# Mutations at a nanobody interface with a bacterial DUF3224 protein

The starting design was a nanobody modelled against the strands and adjoining loops of a bacterial DUF3224 domain-containing protein. All structures were predicted, and each mutation's effect was inferred from computation rather than measured.

Target: MKTRITVPFEITGWDQVPYAEQDEGPQLARAAVKKTFAGELSGTSTAELLLCSADDAHAGYIAQERVTGRLADREGTFVMQHGGIVDGEEQRPFGRIVPGSATGALAGLRGNVVFMHDAQGARLQLDYEFV

Starting nanobody: QVQLVETGGGLVQPGGSLRLSCTASGFPIWLFRMNWVRQAPGKGLEWLSSIQGLRPKILYADSVKGRFTISRDNAKNTLYLQMNSLQPDDTAVYFCAKTKKKSERGTIDYWGQGTQVTVSS

This is the structural model for those sequences.
């Protein structure tokens, strides 16, 4: 049974460091990011991000994020891989729970994730199931 | 959808300080160059400061250098402008802004509704 939820989150840590600096070309950085989720998914996460800014209209990131928390009355951990590409005014977020990454009572968790920031704040849309 | 919302304006005496905030939605500010601009009554837009997304590169217009400080909080997706030693000439509506590539001539393509700063005895 697939379930869609939208979960508010707060970023509680952000440690960003430029890398591979060059005179020309895109700016590159990595970041360690911490979050707290409060809602139908509750808990905390740590993420490693790779960031690319080509210019004022073109940028992207990828992230690997481990959540420790509770979902559907099940406690455990799981890993998401997600990111987003900005191409002018087009934004294409993407993300998925890494199959087989869930532990504890979350074992069997699968799904898709979309991270968004809108007028209601920072939120995670999660489409999930247990197999 | 890009949205920028400025807050923190108000009435202040000459020599005073204010801190403006700009909360962004629809895009992550930490990937892009962000700007503060202002518009005094009857005048055009004046660029004040910018901060790069991925590198700690900050620029200021000569008119505000040493008095204003741009910063951001990536966790809150929020841009700040600390304004010190305010003078009557600083009276304006202040906007935070995002630049598109196609508007490289210094034209700002996205901005908020602005916040009024009035410096008066």
């Amino acid at each position: 049974m697939k379930t869609r939820i939208t979960v508010p989150f707060e970023i509680t840590g952000w440690d960003q460091v430029p890398y591979a600096e060059q005179d020309e070309g895109p700016q590159l950085a990595r970041a360690a990011v911490k979050k707290t989720f409060a809602g139908e998914l509750s808990g905390t996460s740590t993420a490693e991000l790779l960031l690319c800014s080509a210019d004022d209209a073109h940028a992207g990131y990828i992230a690997q994020e481990r959540v420790t928390g509770r979902l559907a009355d099940r406690e455990g951990t799981f890993v998401m891989q997600h990111g987003g590409i900005v191409d002018g005014e087009e934004q294409r977020p993407f993300g998925r729970i890494v199959p087989g990454s869930a532990t504890g009572a979350l074992a069997g968790l699968r799904g898709n994730v979309v991270f968004m920031h809108d007028a209601q704040g920072a939120r995670l849309q999660l489409d999930y199931e247990f197999v | 959808q890009v949205q920028l919302v400025e807050t923190g304006g108000g009435l202040v005496q000459p020599g005073g300080s204010l801190r403006l905030s700009c909360t962004a939605s629809g895009f992550p500010i930490w990937l892009f160059r962000m700007n503060w601009v202002r518009q005094a009554p009857g005048k055009g837009l004046e660029w004040l400061s910018s901060i790069q997304g991925l590198r700690p590169k900050i620029l200021y217009a000569d008119s505000v250098k040493g008095r204003f400080t741009i910063s951001r909080d990536n966790a809150k997706n929020t841009l700040y402008l600390q304004m010190n030693s305010l003078q009557p000439d600083d009276t304006a509506v202040y906007f935070c802004a995002k630049t598109k590539k196609k508007s490289e001539r210094g034209t700002i393509d996205y901005w908020g509704q602005g916040t009024q700063v009035t410096v008066s005895s």

In CDR1, W30 and L31 covered a hydrophobic patch around target L51, with F32 against target A59 and V86. L54 of CDR2 lay across target Q27–A29 and L51–S53, while R33 and K100 formed salt bridges with target D56 and E89, respectively.

Numbering is sequential along each chain, not by an antibody scheme, and residues are the nanobody's unless marked as the target's. Each round was built on and compared with the template, the best design so far.

## Round 1: T99S

T99S in CDR3 lowered predicted affinity and was not kept. Threonine had only grazed target D56, and the variant could not be placed reliably, leaving the cost of removing its methyl group unexplained.

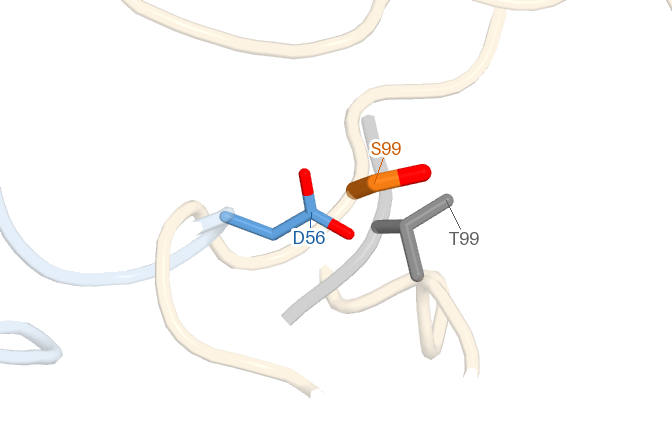
T99S overlaid on the earlier pose near target D56, with the old side chain gray, the new one orange and target residues blue. Here and below, any dashes link polar atoms that lie close in one sampled model; a bond that most other predictions lack is treated as absent in the text.

## Round 2: W30Y and I108R

With W30Y and I108R, predicted affinity increased, and both entered the template. The smaller Y30 still lay against target W14 and L51 but no longer reached target Y61. In CDR3, R108 formed a backbone hydrogen bond to target E89, where isoleucine had made no stable contact. Either mutation could have driven the gain.

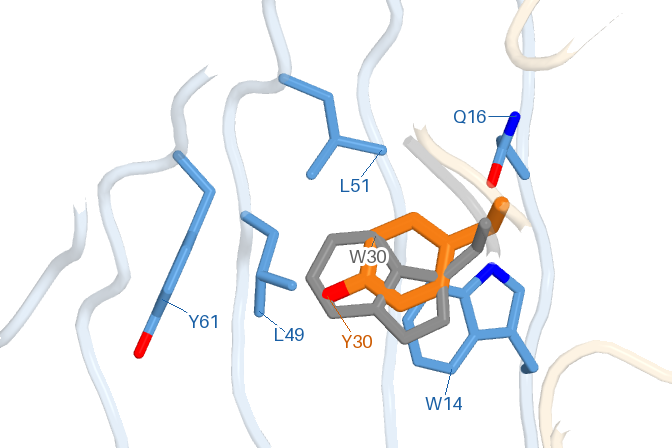
W30Y among target W14, Q16, L49, L51 and Y61.

## Round 3: T107H

T107H in CDR3 left predicted affinity about the same and was not adopted. Histidine retained contact with target A57 but lost threonine's packing against target G88 and its hydrogen bond to target E89, suggesting that neither was essential.

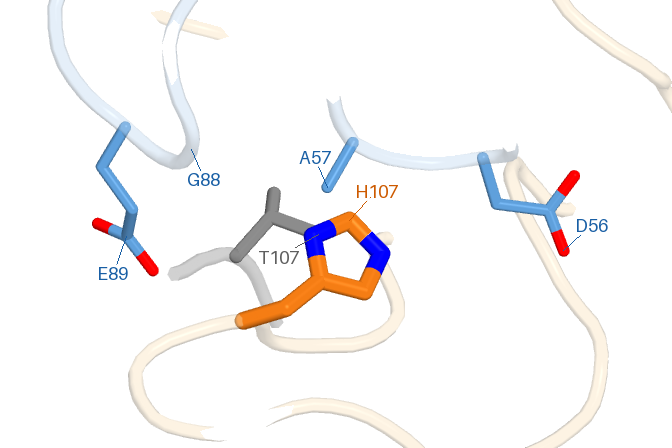
T107H near target D56, A57, G88 and E89.

## Round 4: P56G

Predicted affinity was far lower with P56G, so the template stood. Proline had only brushed target P18, and the variant had no dependable pose. Because proline restricts the backbone and glycine frees it, P56 may have held CDR2 in shape.

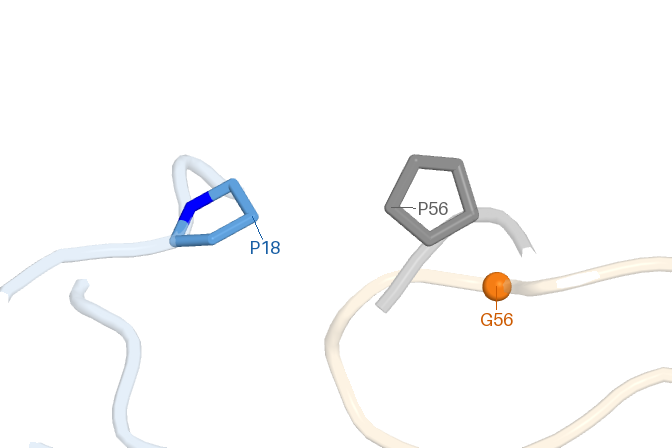
P56G beside target P18.

## Round 5: Y30I

Y30I sharply decreased predicted affinity and was discarded. The tyrosine ring had rested on target W14 and L51, whereas the variant's placement was uncertain. A shorter, branched side chain probably could not replace a flat aromatic face, despite being hydrophobic.

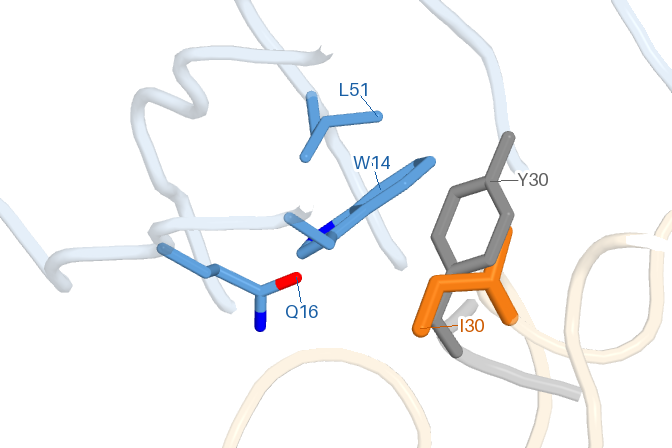
Y30I near target W14, Q16 and L51.

## Round 6: P28L

P28L in CDR1 gave higher predicted affinity and was carried forward. Proline had made no consistent contact, while leucine packed against target Y61 and H117. Extending nonpolar contact onto these rings plausibly accounted for the gain.

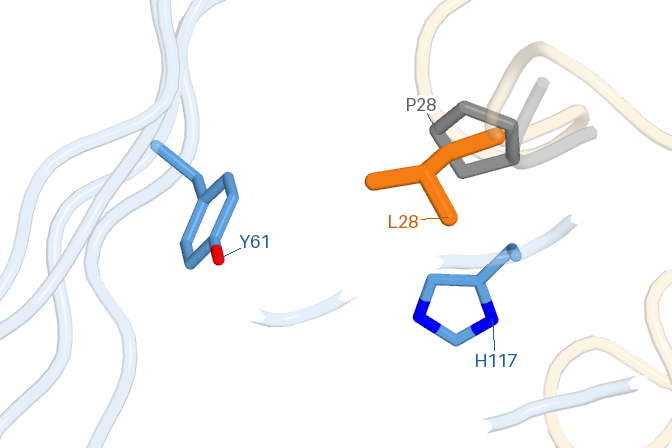
P28L beside target Y61 and H117.

## Round 7: T99S

On the updated template, T99S again decreased predicted affinity and was dropped. Both side chains only skimmed target D56. Nearby, K101 lost its backbone hydrogen bond to that residue and E104 lost contact with target D55, so the effect may have been indirect, through the shape of CDR3.

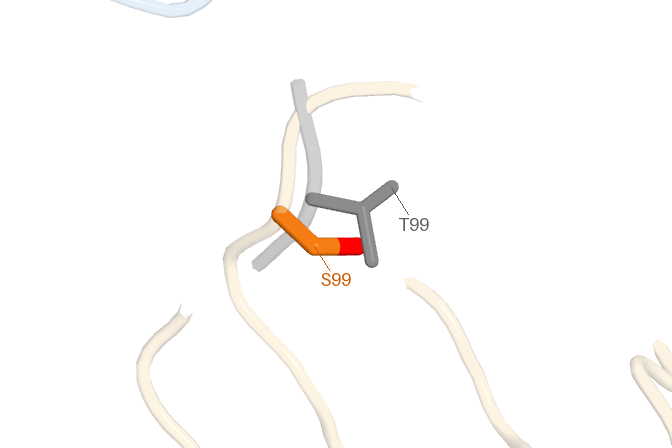
T99S, with no target residue close enough to draw.

## Round 8: K102R

Predicted affinity was lower with K102R, and the template was retained. Neither lysine nor arginine engaged the target steadily. The K101 and E104 contacts lost in round 7 disappeared here too, suggesting that even a charge-preserving mutation could disturb CDR3.

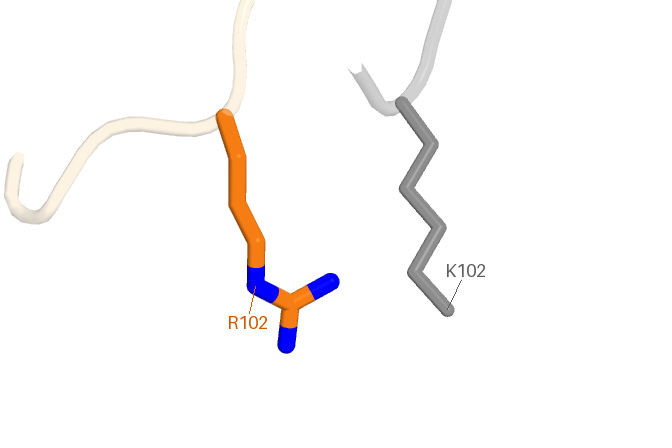
K102R, with the old nanobody overlaid on the new pose and no target residue within drawing range.

## Round 9: L31Y

L31Y caused a large decrease in predicted affinity and was rejected. Tyrosine kept the backbone hydrogen bond to target S53 and added a bond to the backbone of target G60, but gave up leucine's packing on target L51. G26 also lost its backbone bond to target H117, and L28 left target Y61. The bulkier ring probably displaced CDR1, costing more than the new hydrogen bonds returned.

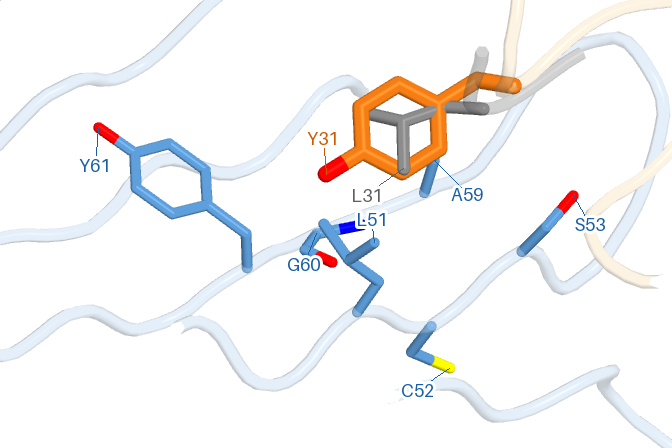
L31Y among target L51, C52, S53, A59, G60 and Y61.

## Round 10: L31I, R55Y and G106S

Together, L31I, R55Y and G106S lowered predicted affinity, and none was kept. The pose shifted, and Y55 packed against target P18, E21, Q27 and L28, a broader surface than arginine had covered. However, I31 lost target L51 and S53, S106 lacked glycine's backbone bond to target E89, and G26 lost its bonds to target Q91 and H117. These losses may have outweighed the added packing, but no single mutation could be blamed.

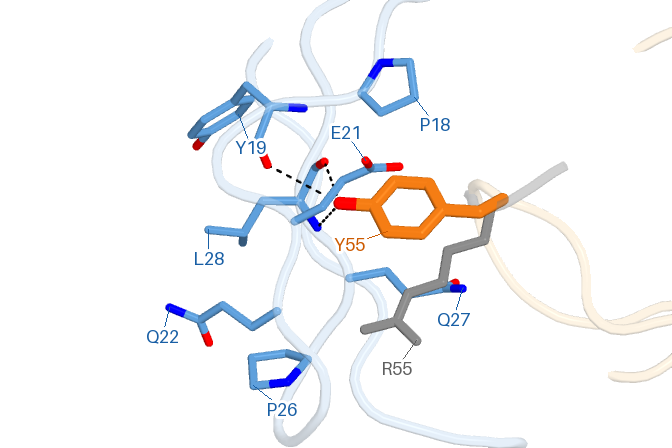
R55Y near target P18, Y19, E21, Q22, P26, Q27 and L28.

## Round 11: Y30F and G53P

Y30F with G53P increased predicted affinity, giving a new template. F30 preserved the packing on target W14 and L51, so those contacts did not need the hydroxyl. Where glycine had made only glancing contact, P53 lay against target Q27 and S53 and formed a backbone hydrogen bond to target Q16. Proline may also have stiffened CDR2, although the two mutations were not tested separately.

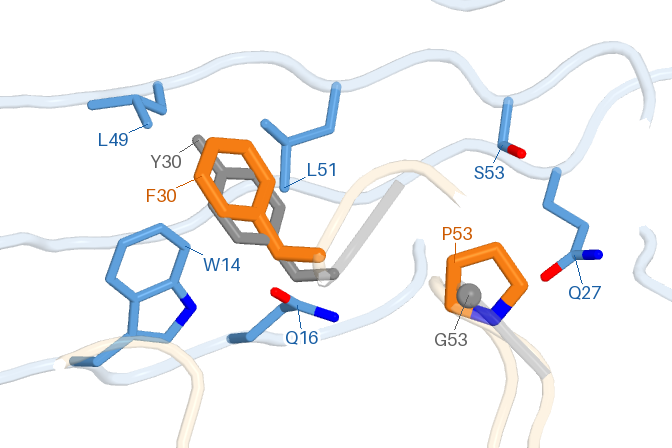
Y30F and G53P with target W14, Q16, Q27, L49, L51 and S53.

## Round 12: K100T

Predicted affinity was higher with K100T, which joined the template. By this stage, K100 had lost its original salt bridge and had no stable partner. Threonine packed against target D56, while K101 and G106 gained backbone hydrogen bonds to target D56 and E89, respectively. The shorter side chain may have let CDR3 settle against both acidic loops.

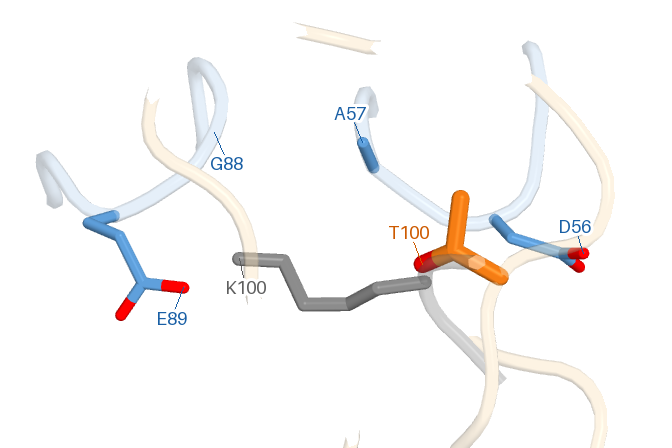
K100T near target D56, A57, G88 and E89.

## Round 13: I29F, Q52D and T99S

The combination of I29F, Q52D and T99S increased predicted affinity and became the template. Position 29 made no lasting target contact before or after. D52 kept glutamine's hydrogen bond to target Q27 and added packing there, and S99 now lay against target D56. F30 reached target Y61 and L31 regained target L51, although R33 and T100 lost their contacts with target D56. T99S alone had been unfavorable on earlier templates, so either its effect changed with context or the other mutations outweighed it.

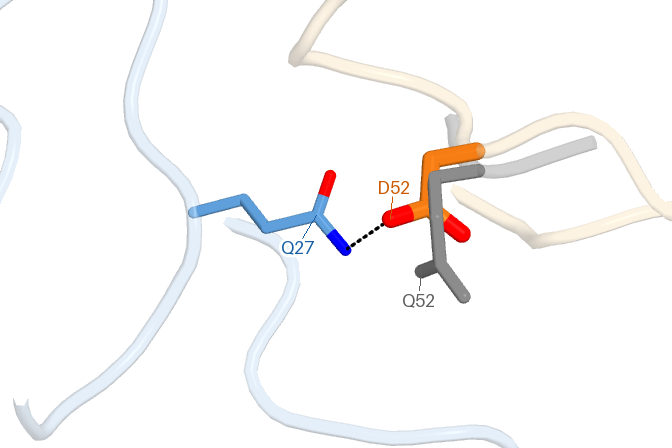
Q52D beside target Q27.

## Round 14: K102R and S103G

Predicted affinity was essentially unchanged by K102R and S103G, and neither was adopted. Both positions remained without steady target contacts. R33 recovered its salt bridge with target D56 while Y110 lost its packing on target E89, changes that may have offset each other.

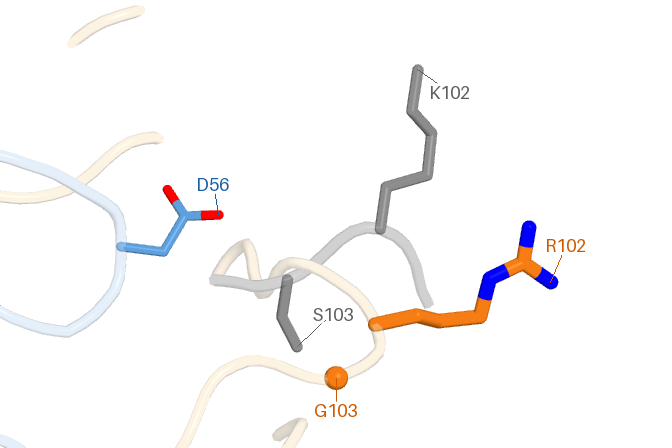
K102R and S103G with target D56.

## Round 15: K102R

K102R alone made no appreciable difference to predicted affinity, so the template stayed. Neither side chain held a target contact and, unlike in round 8, the neighboring contacts were undisturbed.

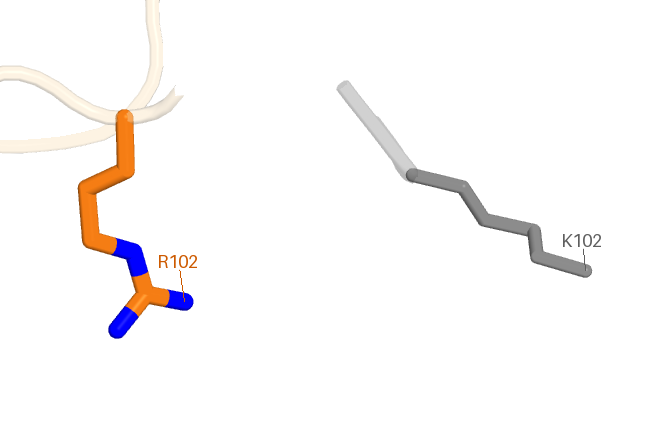
K102R, with the old nanobody overlaid on the new pose and no target residue near enough to show.

## The resulting design

The round 13 design was the best overall, with far higher predicted affinity than the start. It carried P28L, I29F, W30F, Q52D, G53P, T99S, K100T and I108R.

Final nanobody: QVQLVETGGGLVQPGGSLRLSCTASGFLFFLFRMNWVRQAPGKGLEWLSSIDPLRPKILYADSVKGRFTISRDNAKNTLYLQMNSLQPDDTAVYFCAKSTKKSERGTRDYWGQGTQVTVSS

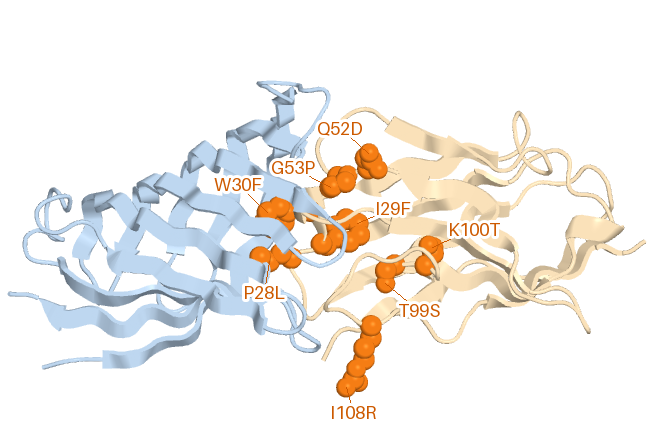
The final complex, with the target pale blue, the nanobody pale orange and side chains that differ from the start as orange spheres.

## What the predictions favored

The predictions favored a hydrophobic CDR1 on the target's strands: leucine at 28 beside target Y61, an aromatic ring at 30 over target W14 and L51, and leucine at 31 between target L51 and A59. F32 and L54 also packed broadly, though neither was varied. Around this core, the preferred design had prolines at 53 and 56, a hydrogen-bonding side chain at 52 for target Q27, and threonine rather than lysine at 100. Backbone hydrogen bonds tied G26 to target Q91 and H117, and G106 and R108 to target E89.

The clearest changes to avoid were isoleucine in place of the ring at 30, a bulky tyrosine at 31 and a flexible glycine at 56. Variants that gained new contacts while loosening CDR1's existing ones at G26 and L31 had lower predicted affinity.